# Tuning a minibinder against a hydrogenase maturation factor

The target is a HypF-associated Ni,Fe-hydrogenase maturation factor from Verrucomicrobiota: MSAAPPPHLLVIGYGNTLRRDDGVGPRVAAAVGAMNLPGVQALAQHQLVPELAEPVANAAAVIFVDADVNAQGEIALREVMARGEGEVFAHAADPSSLLALAGQLFGRQPPAWTLSIPVADLGFGEGVSPRAEAGFQVALELIRAHARQFGHSRD

The starting minibinder has 94 residues: SEEFKKEIKEDAEFLKRIKELLLNGDAEEAVKYFKSSNFAGGYVRAYEVVKLVEKHNDPKFSELKEEALEVIEKLLKELPNSKVISKIYEIVSR

Backbone model:
């Protein structure tokens, strides 16, 4: 598994699957993984952890997917910038901090985006609300379209 | 996710406090504060502390640096195949 070639696109979906809609990020990652798209790797995570800095540094591009109770408007890929030097990232618990750690440790900060899925229900339990389900479907379409742009360079 | 927003805020407050103690020259209090902190995943906080002490470049904070290095060394023993912890240790050890 660790010997697989680095992906053109790494999709990291994160969140707590035991908190209803907060599980939508990992659900997206699982679905992307099942598509078996060339050059695309997906990781489903409970949370972002510093150990992800290595696969992040090795990927040509990264999409971070999570739930957001405060998101409004259309779901879209939004560019992420690494945190600046001297900023706090003690747990590397957000995409900006993880990109900074990747640069500091491994010398690479790939282009990266977040995809924040609007959600309605963070109660204890599994399953997702209709809002999160709709956002899940849109997220898959956006990721597939983005992957074609990176897969195109292989063709 | 919502549950990790609190951790991000706690990380920011932790490093802000360490920076304040460095600026005030409060080496003994800095060590006490570092050791009292709850370190889920702790080696990234320890790494940040080592960087802050090295940038501050004041020998009175050498004990703080040693405490942070001990955290990194302990976690490397627990996770010997971690490329991230190994790289952090390589950077912070001389």
């Amino acid at each position: 598994m660790s010997a697989a070639p680095p992906p053109h696109l790494l999709v990291i979906g994160y969140g707590n699957t035991l908190r209803r809609d907060d599980g939508v990020g990992p659900r997206v990652a699982a679905a992307v993984g099942a598509m078996n798209l060339p050059g695309v790797q997906a990781l489903a995570q409970h949370q972002l952890v510093p150990e992800l800095a290595e696969p992040v540094a090795n990927a040509a591009a990264v999409i971070f997917v999570d739930a957001d109770v405060n998101a409004q408007g259309e779901i879209a890929l939004r560019e992420v910038m690494a945190r600046g030097e001297g900023e706090v990232f003690a747990h590397a618990a957000d995409p900006s901090s993880l990109l900074a750690l990747a640069g500091q440790l491994f010398g690479r900060q790939p282009p990266a985006w977040t995809l924040s899925i609007p959600v309605a229900d963070l109660g204890f339990g599994e399953g997702v609300s209709p809002r999160a389900e709709a956002g899940f479907q849109v997220a898959l379409e956006l990721i597939r379209a983005h992957a074609r742009q990176f897969g195109h360079s292989r063709d | 996710s919502e549950e990790f927003k609190k951790e991000i805020k706690e990380d920011a407050e932790f490093l802000k406090r360490i920076k304040e103690l460095l600026l005030n020259g409060d080496a003994e209090e800095a060590v006490k504060y570092f050791k009292s902190s709850n370190f889920a995943g702790g080696y990234v906080r320890a790494y940040e502390v080592v960087k802050l002490v090295e940038k501050h470049n004041d020998p009175k904070f050498s004990e703080l640096k040693e405490e942070a290095l001990e955290v990194i060394e302990k976690l490397l023993k627990e996770l010997p195949n971690s490329k991230v912890i190994s790289k952090i240790y390589e950077i912070v050890s001389r």

The target site combines a hydrophobic patch (P50, L101, L105, F106), two acidic neighbours (E51, E54) and a loop running through V88 to A93. The binder's helix 1 lies along the loop, helix 5 covers the patch, and helix 3 spans both.

Every structure here is predicted, and every verdict on binding is computed from those models rather than measured. Each trial makes replacements in the incumbent, the best binder so far.

## Trial 1: D11Y and E48I

Binder D11 touches target A90 and hydrogen-bonds to H91, while binder E48 rests against target F89. Say we introduce D11Y and E48I: gain, loss or no real change?

A large predicted loss, so the incumbent stays. The model cannot place the binder reliably, leaving the new contacts unknown. Trading two acids for bulky, less polar side chains may disrupt the fit along the loop, though either replacement could be responsible.

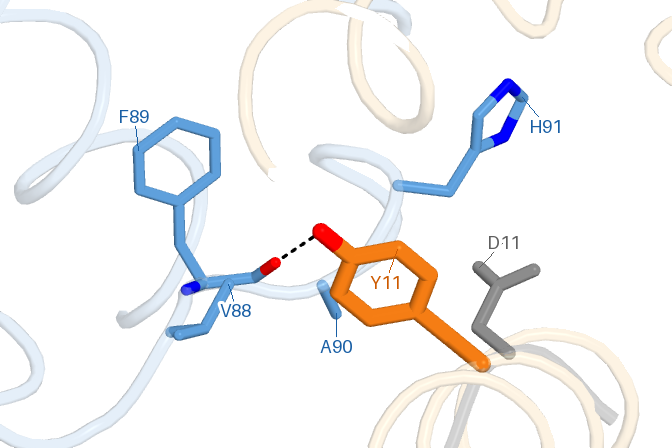
D11Y beside target V88, F89, A90 and H91, with the old side chain gray, the new one orange and target residues blue. The close-ups each come from a single predicted structure, whose polar contacts are dashed; some don't hold up in repeat predictions, and the text doesn't count them.

## Trial 2: G42N

Binder G42, in helix 3, has no consistent contact with the target. Could G42N boost affinity?

No, predicted binding stays about level, and the incumbent is kept. N42 only grazes target H91, probably too lightly to matter.

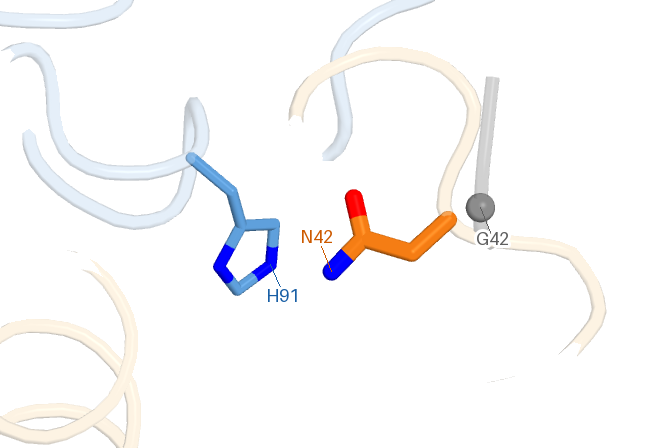
G42N near target H91.

## Trial 3: L79M and K87M

Binder L79 sits in a loop without steady target contact, while K87 in helix 5 lies against target L105 and F106. Could L79M with K87M weaken the interaction?

Yes, the prediction is far weaker, and both are dropped. No dependable bound arrangement emerges. Methionine keeps lysine's length but removes its charged tip, which may matter at the patch, although an effect of L79M cannot be excluded.

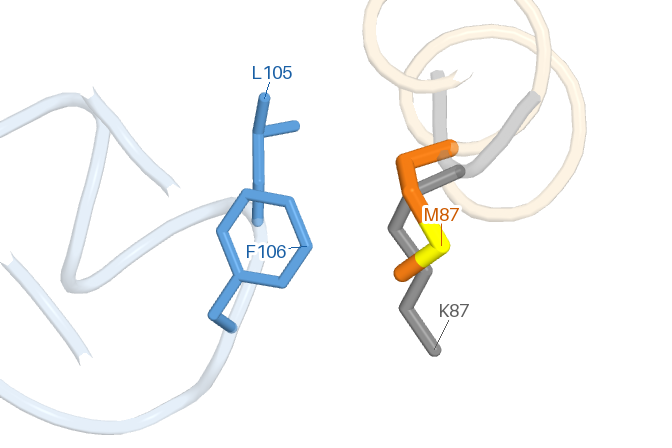
K87M beside target L105 and F106.

## Trial 4: E2Q and S82Y

Binder E2, in helix 1, brushes target V69, and the binder's loop residue S82 brushes target E51. Would E2Q with S82Y be a step backward?

Yes, modelled binding worsens, so the incumbent stands. Q2 finds no steady partner, while Y82 presses against target E51. An aromatic ring may be an awkward neighbour for that acid, but the two replacements are not tested apart.

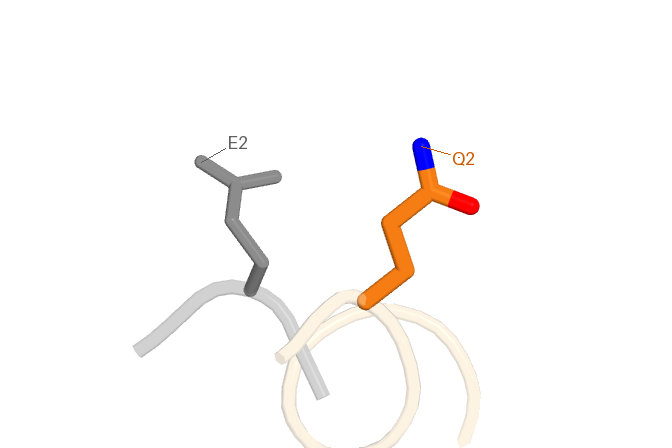
E2Q, with the old binder laid onto the new pose and no target residue near enough to draw.

## Trial 5: D11E

Binder D11 touches target A90 and hydrogen-bonds to both the backbone and side chain of H91. Say we lengthen it with D11E: does binding rise, fall or hold?

It is predicted to hold, and D11 stays. E11 keeps the contact with target A90 but loses H91, and binder A12 leaves target V88. Those hydrogen bonds therefore seem dispensable, at least while position 11 remains acidic.

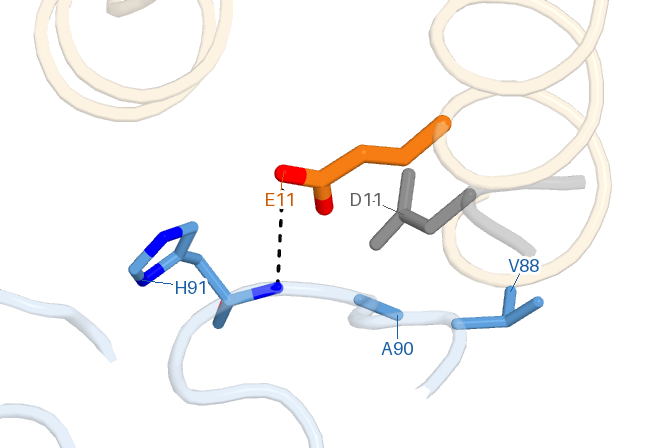
D11E beside target V88, A90 and H91.

## Trial 6: D11E and K87S

Binder D11 meets target A90 and H91, and binder K87 covers target L105 and F106. Could D11E with K87S tighten binding?

No, it is expected to reduce binding, and the pair is set aside. E11 touches both loop residues, while S87 keeps lysine's partners and adds a hydrogen bond to the backbone of target L105. Since D11E alone is neutral, K87S is the likelier cause, perhaps because a short side chain covers the patch less fully.

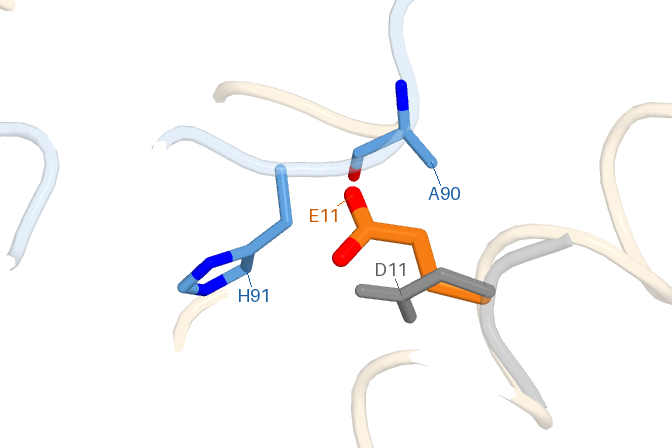
D11E near target A90 and H91, with the old binder laid onto the new pose.

## Trial 7: R45S and I88S

Binder R45, in helix 3, skims target A90 and H91, while I88 in helix 5 sits against target L105. Could R45S with I88S loosen the complex?

Yes, computed binding weakens, and neither is kept. S45 settles against target A90 with a backbone-to-backbone hydrogen bond, but S88 hardly reaches L105, and binder A12 loses target V88. Lost hydrophobic cover on L105 plausibly outweighs the new bond.

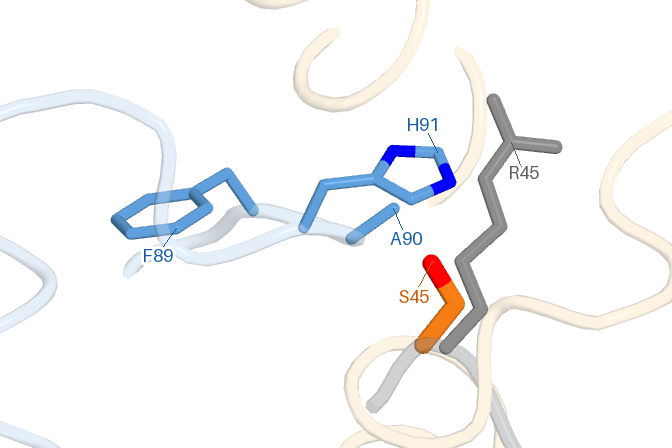
R45S beside target F89, A90 and H91.

## Trial 8: I8R and K19L

In the binder's helix 1, I8 contacts target A93 and D94, and K19 just reaches target G86. Would I8R with K19L set the binder back?

No, the prediction is more like standing still, so the incumbent remains. R8 keeps target A93, and L19 brushes V88. Target H91 loses a hydrogen bond to binder D11 but gains one to E48, along with contact from V44, so the shifts may cancel.

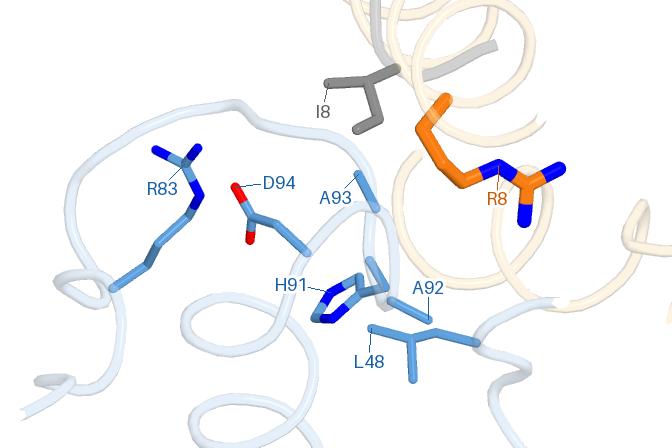
I8R among target L48, R83, H91, A92, A93 and D94.

## Trial 9: E7T and D11I

Binder E7 lightly touches target H91, the residue that binder D11 hydrogen-bonds to. Say we build in E7T and D11I: gain, loss or little difference?

A large loss in the prediction, and both are discarded. The binder has no reliable placement to inspect. As with D11Y, removing the acid at position 11 accompanies a collapse, suggesting that this spot needs a charged or strongly polar group, though neither trial isolates it.

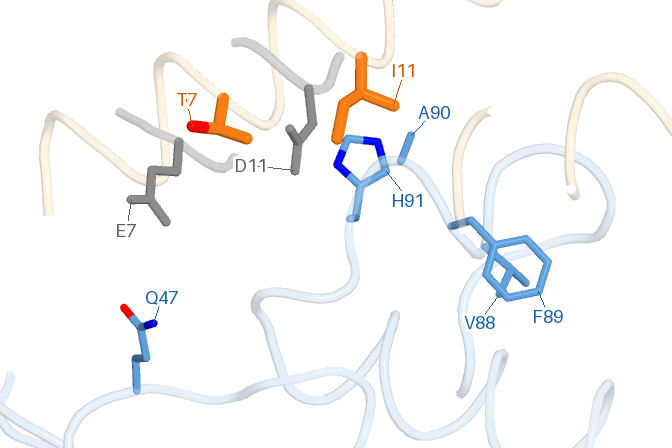
D11I and E7T near target Q47, V88, F89, A90 and H91.

## Trial 10: F4L and A40H

Binder F4, in helix 1, leans on target H46 and Q47, while the binder's loop residue A40 grazes target H91. Could F4L with A40H raise affinity?

No, modelled binding stays roughly level, and the incumbent is unchanged. L4 contacts target A93 instead, H40 has no steady partner, and binder I8 picks up target H91. The aromatic ring at position 4 appears replaceable.

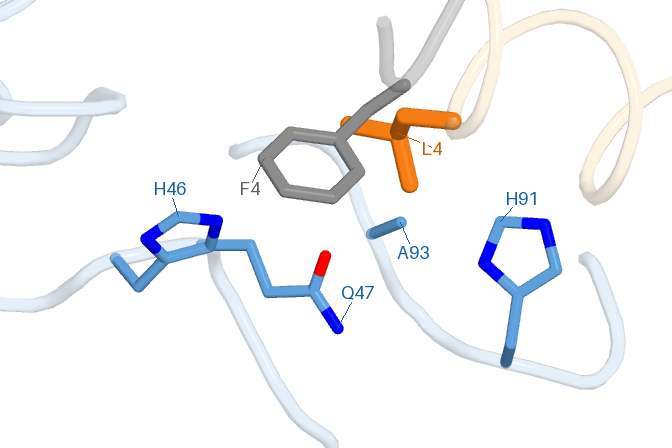
F4L near target H46, Q47, H91 and A93.

## Trial 11: K51R and I91A

Binder K51, in helix 3, hydrogen-bonds to target Q104, and I91 in helix 5 touches target L105. Could K51R with I91A weaken the interaction?

Yes, predicted binding falls sharply, and neither is adopted. R51 switches to a salt bridge with target E85. A91 makes no steady contact, and binder V84 also loses target L105. Uncovering that leucine is a plausible cause, though the redirected arginine may contribute.

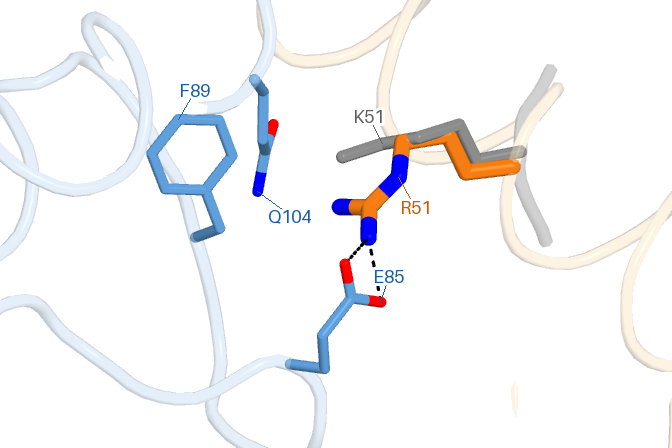
K51R near target E85, F89 and Q104.

## Trial 12: E2L and K87R

Binder E2 makes only glancing contact with target V69, while binder K87 lies across target L105 and F106. Would E2L with K87R be a step backward?

No, a predicted step forward, and this design becomes the incumbent. L2 has no steady target contact, whereas R87 keeps both partners and hydrogen-bonds to the backbone of target L105. Serine makes that bond too without a benefit, so arginine may help by combining it with length and charge. A contribution from E2L remains possible.

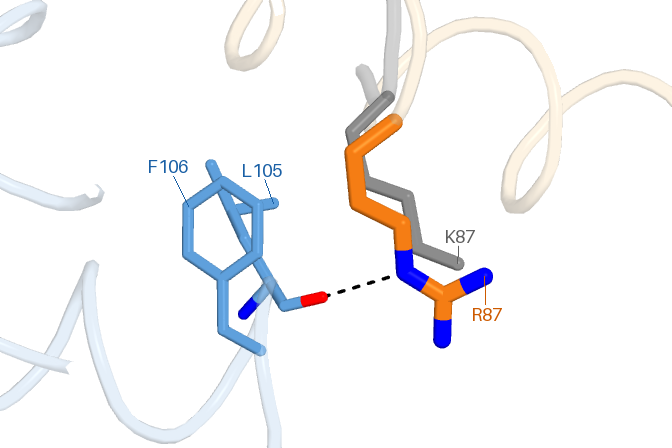
K87R beside target L105 and F106.

## Trial 13: E48A and S82N

In the new incumbent, E48 only brushes target F89, and S82 has no steady partner. Say we engineer in E48A and S82N: gain, loss or no real change?

A computed gain, and both carry forward. A48 nestles against target A90, and N82 hydrogen-bonds to target E51. Binder I8 and L15 gain contacts along the target loop, although D11 and K51 lose their hydrogen bonds to the target. A closer fit around alanine, the new bond from asparagine, or both could explain the gain.

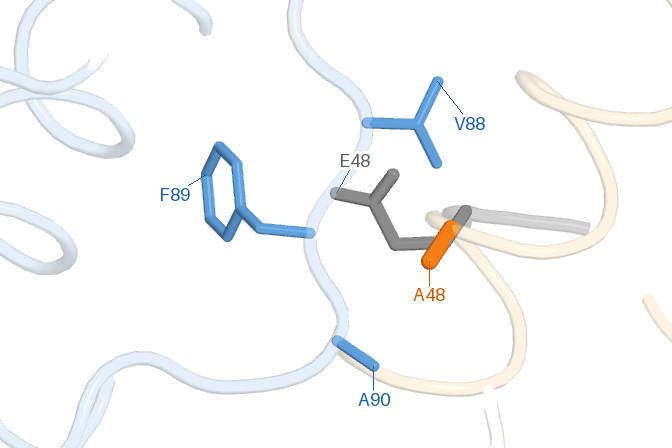
E48A beside target V88, F89 and A90.

## Trial 14: A48F

Binder A48 now sits against target A90. Could enlarging it with A48F boost affinity?

No, predicted binding drops, so alanine stays. F48 reaches target V88, F89 and Q104 but gives up A90, and binder I8 loses target H91. Despite its wider reach, the ring probably props the binder away from its closer fit on the loop.

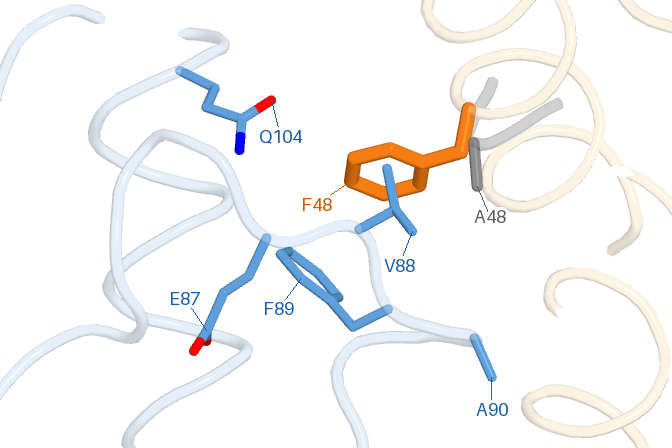
A48F among target E87, V88, F89, A90 and Q104.

## Trial 15: K83R

Binder K83, in helix 5, lies against target E54 and forms a salt bridge with it. Could K83R weaken binding?

Unlikely; it is predicted to strengthen it, and the replacement is kept. R83 retains the same contact and salt bridge, while binder F4 loses a contact with target Y14. The contacts alone do not explain the gain, though arginine's broad charged group may pair better with the carboxylate.

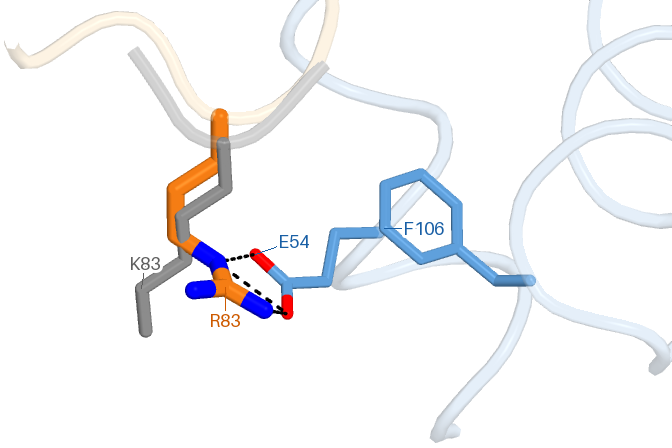
K83R beside target E54 and F106.

## The design with E2L, E48A, S82N, K83R and K87R

The best design overall, predicted to bind far better than the starting one, is: SLEFKKEIKEDAEFLKRIKELLLNGDAEEAVKYFKSSNFAGGYVRAYAVVKLVEKHNDPKFSELKEEALEVIEKLLKELPNNRVISRIYEIVSR

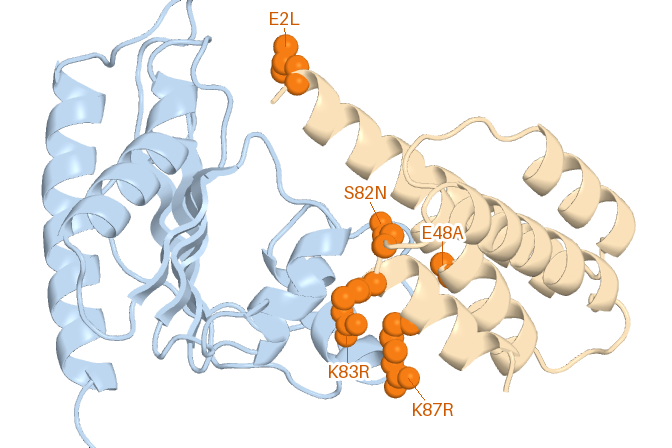
The whole final complex, with the target pale blue, the binder pale orange and side chains that differ from the start as orange spheres.

## What does this target want from a binder?

The predictions favor hydrophobic cover over target L105, supplied by binder Y47, V84, I88 and I91, with V84 also reaching P50 and F106. Around that patch they favor polar partners: binder R87 at the L105 backbone, R83 at target E54, and N82 alongside Y43 at target E51. Of the retained replacements, only K83R is tested alone.

Along the target's V88 to A93 loop, the models favor close packing by binder I8, L15 and V44, a small residue at position 48 and an acid at position 11. Individual hydrogen bonds to target H91 seem to matter less.

They disfavor phenylalanine at binder position 48. On the weaker evidence of paired replacements, they also argue against bulky uncharged residues at 11, tyrosine at 82, serine or methionine at 87, and shrinking the isoleucines at 88 and 91.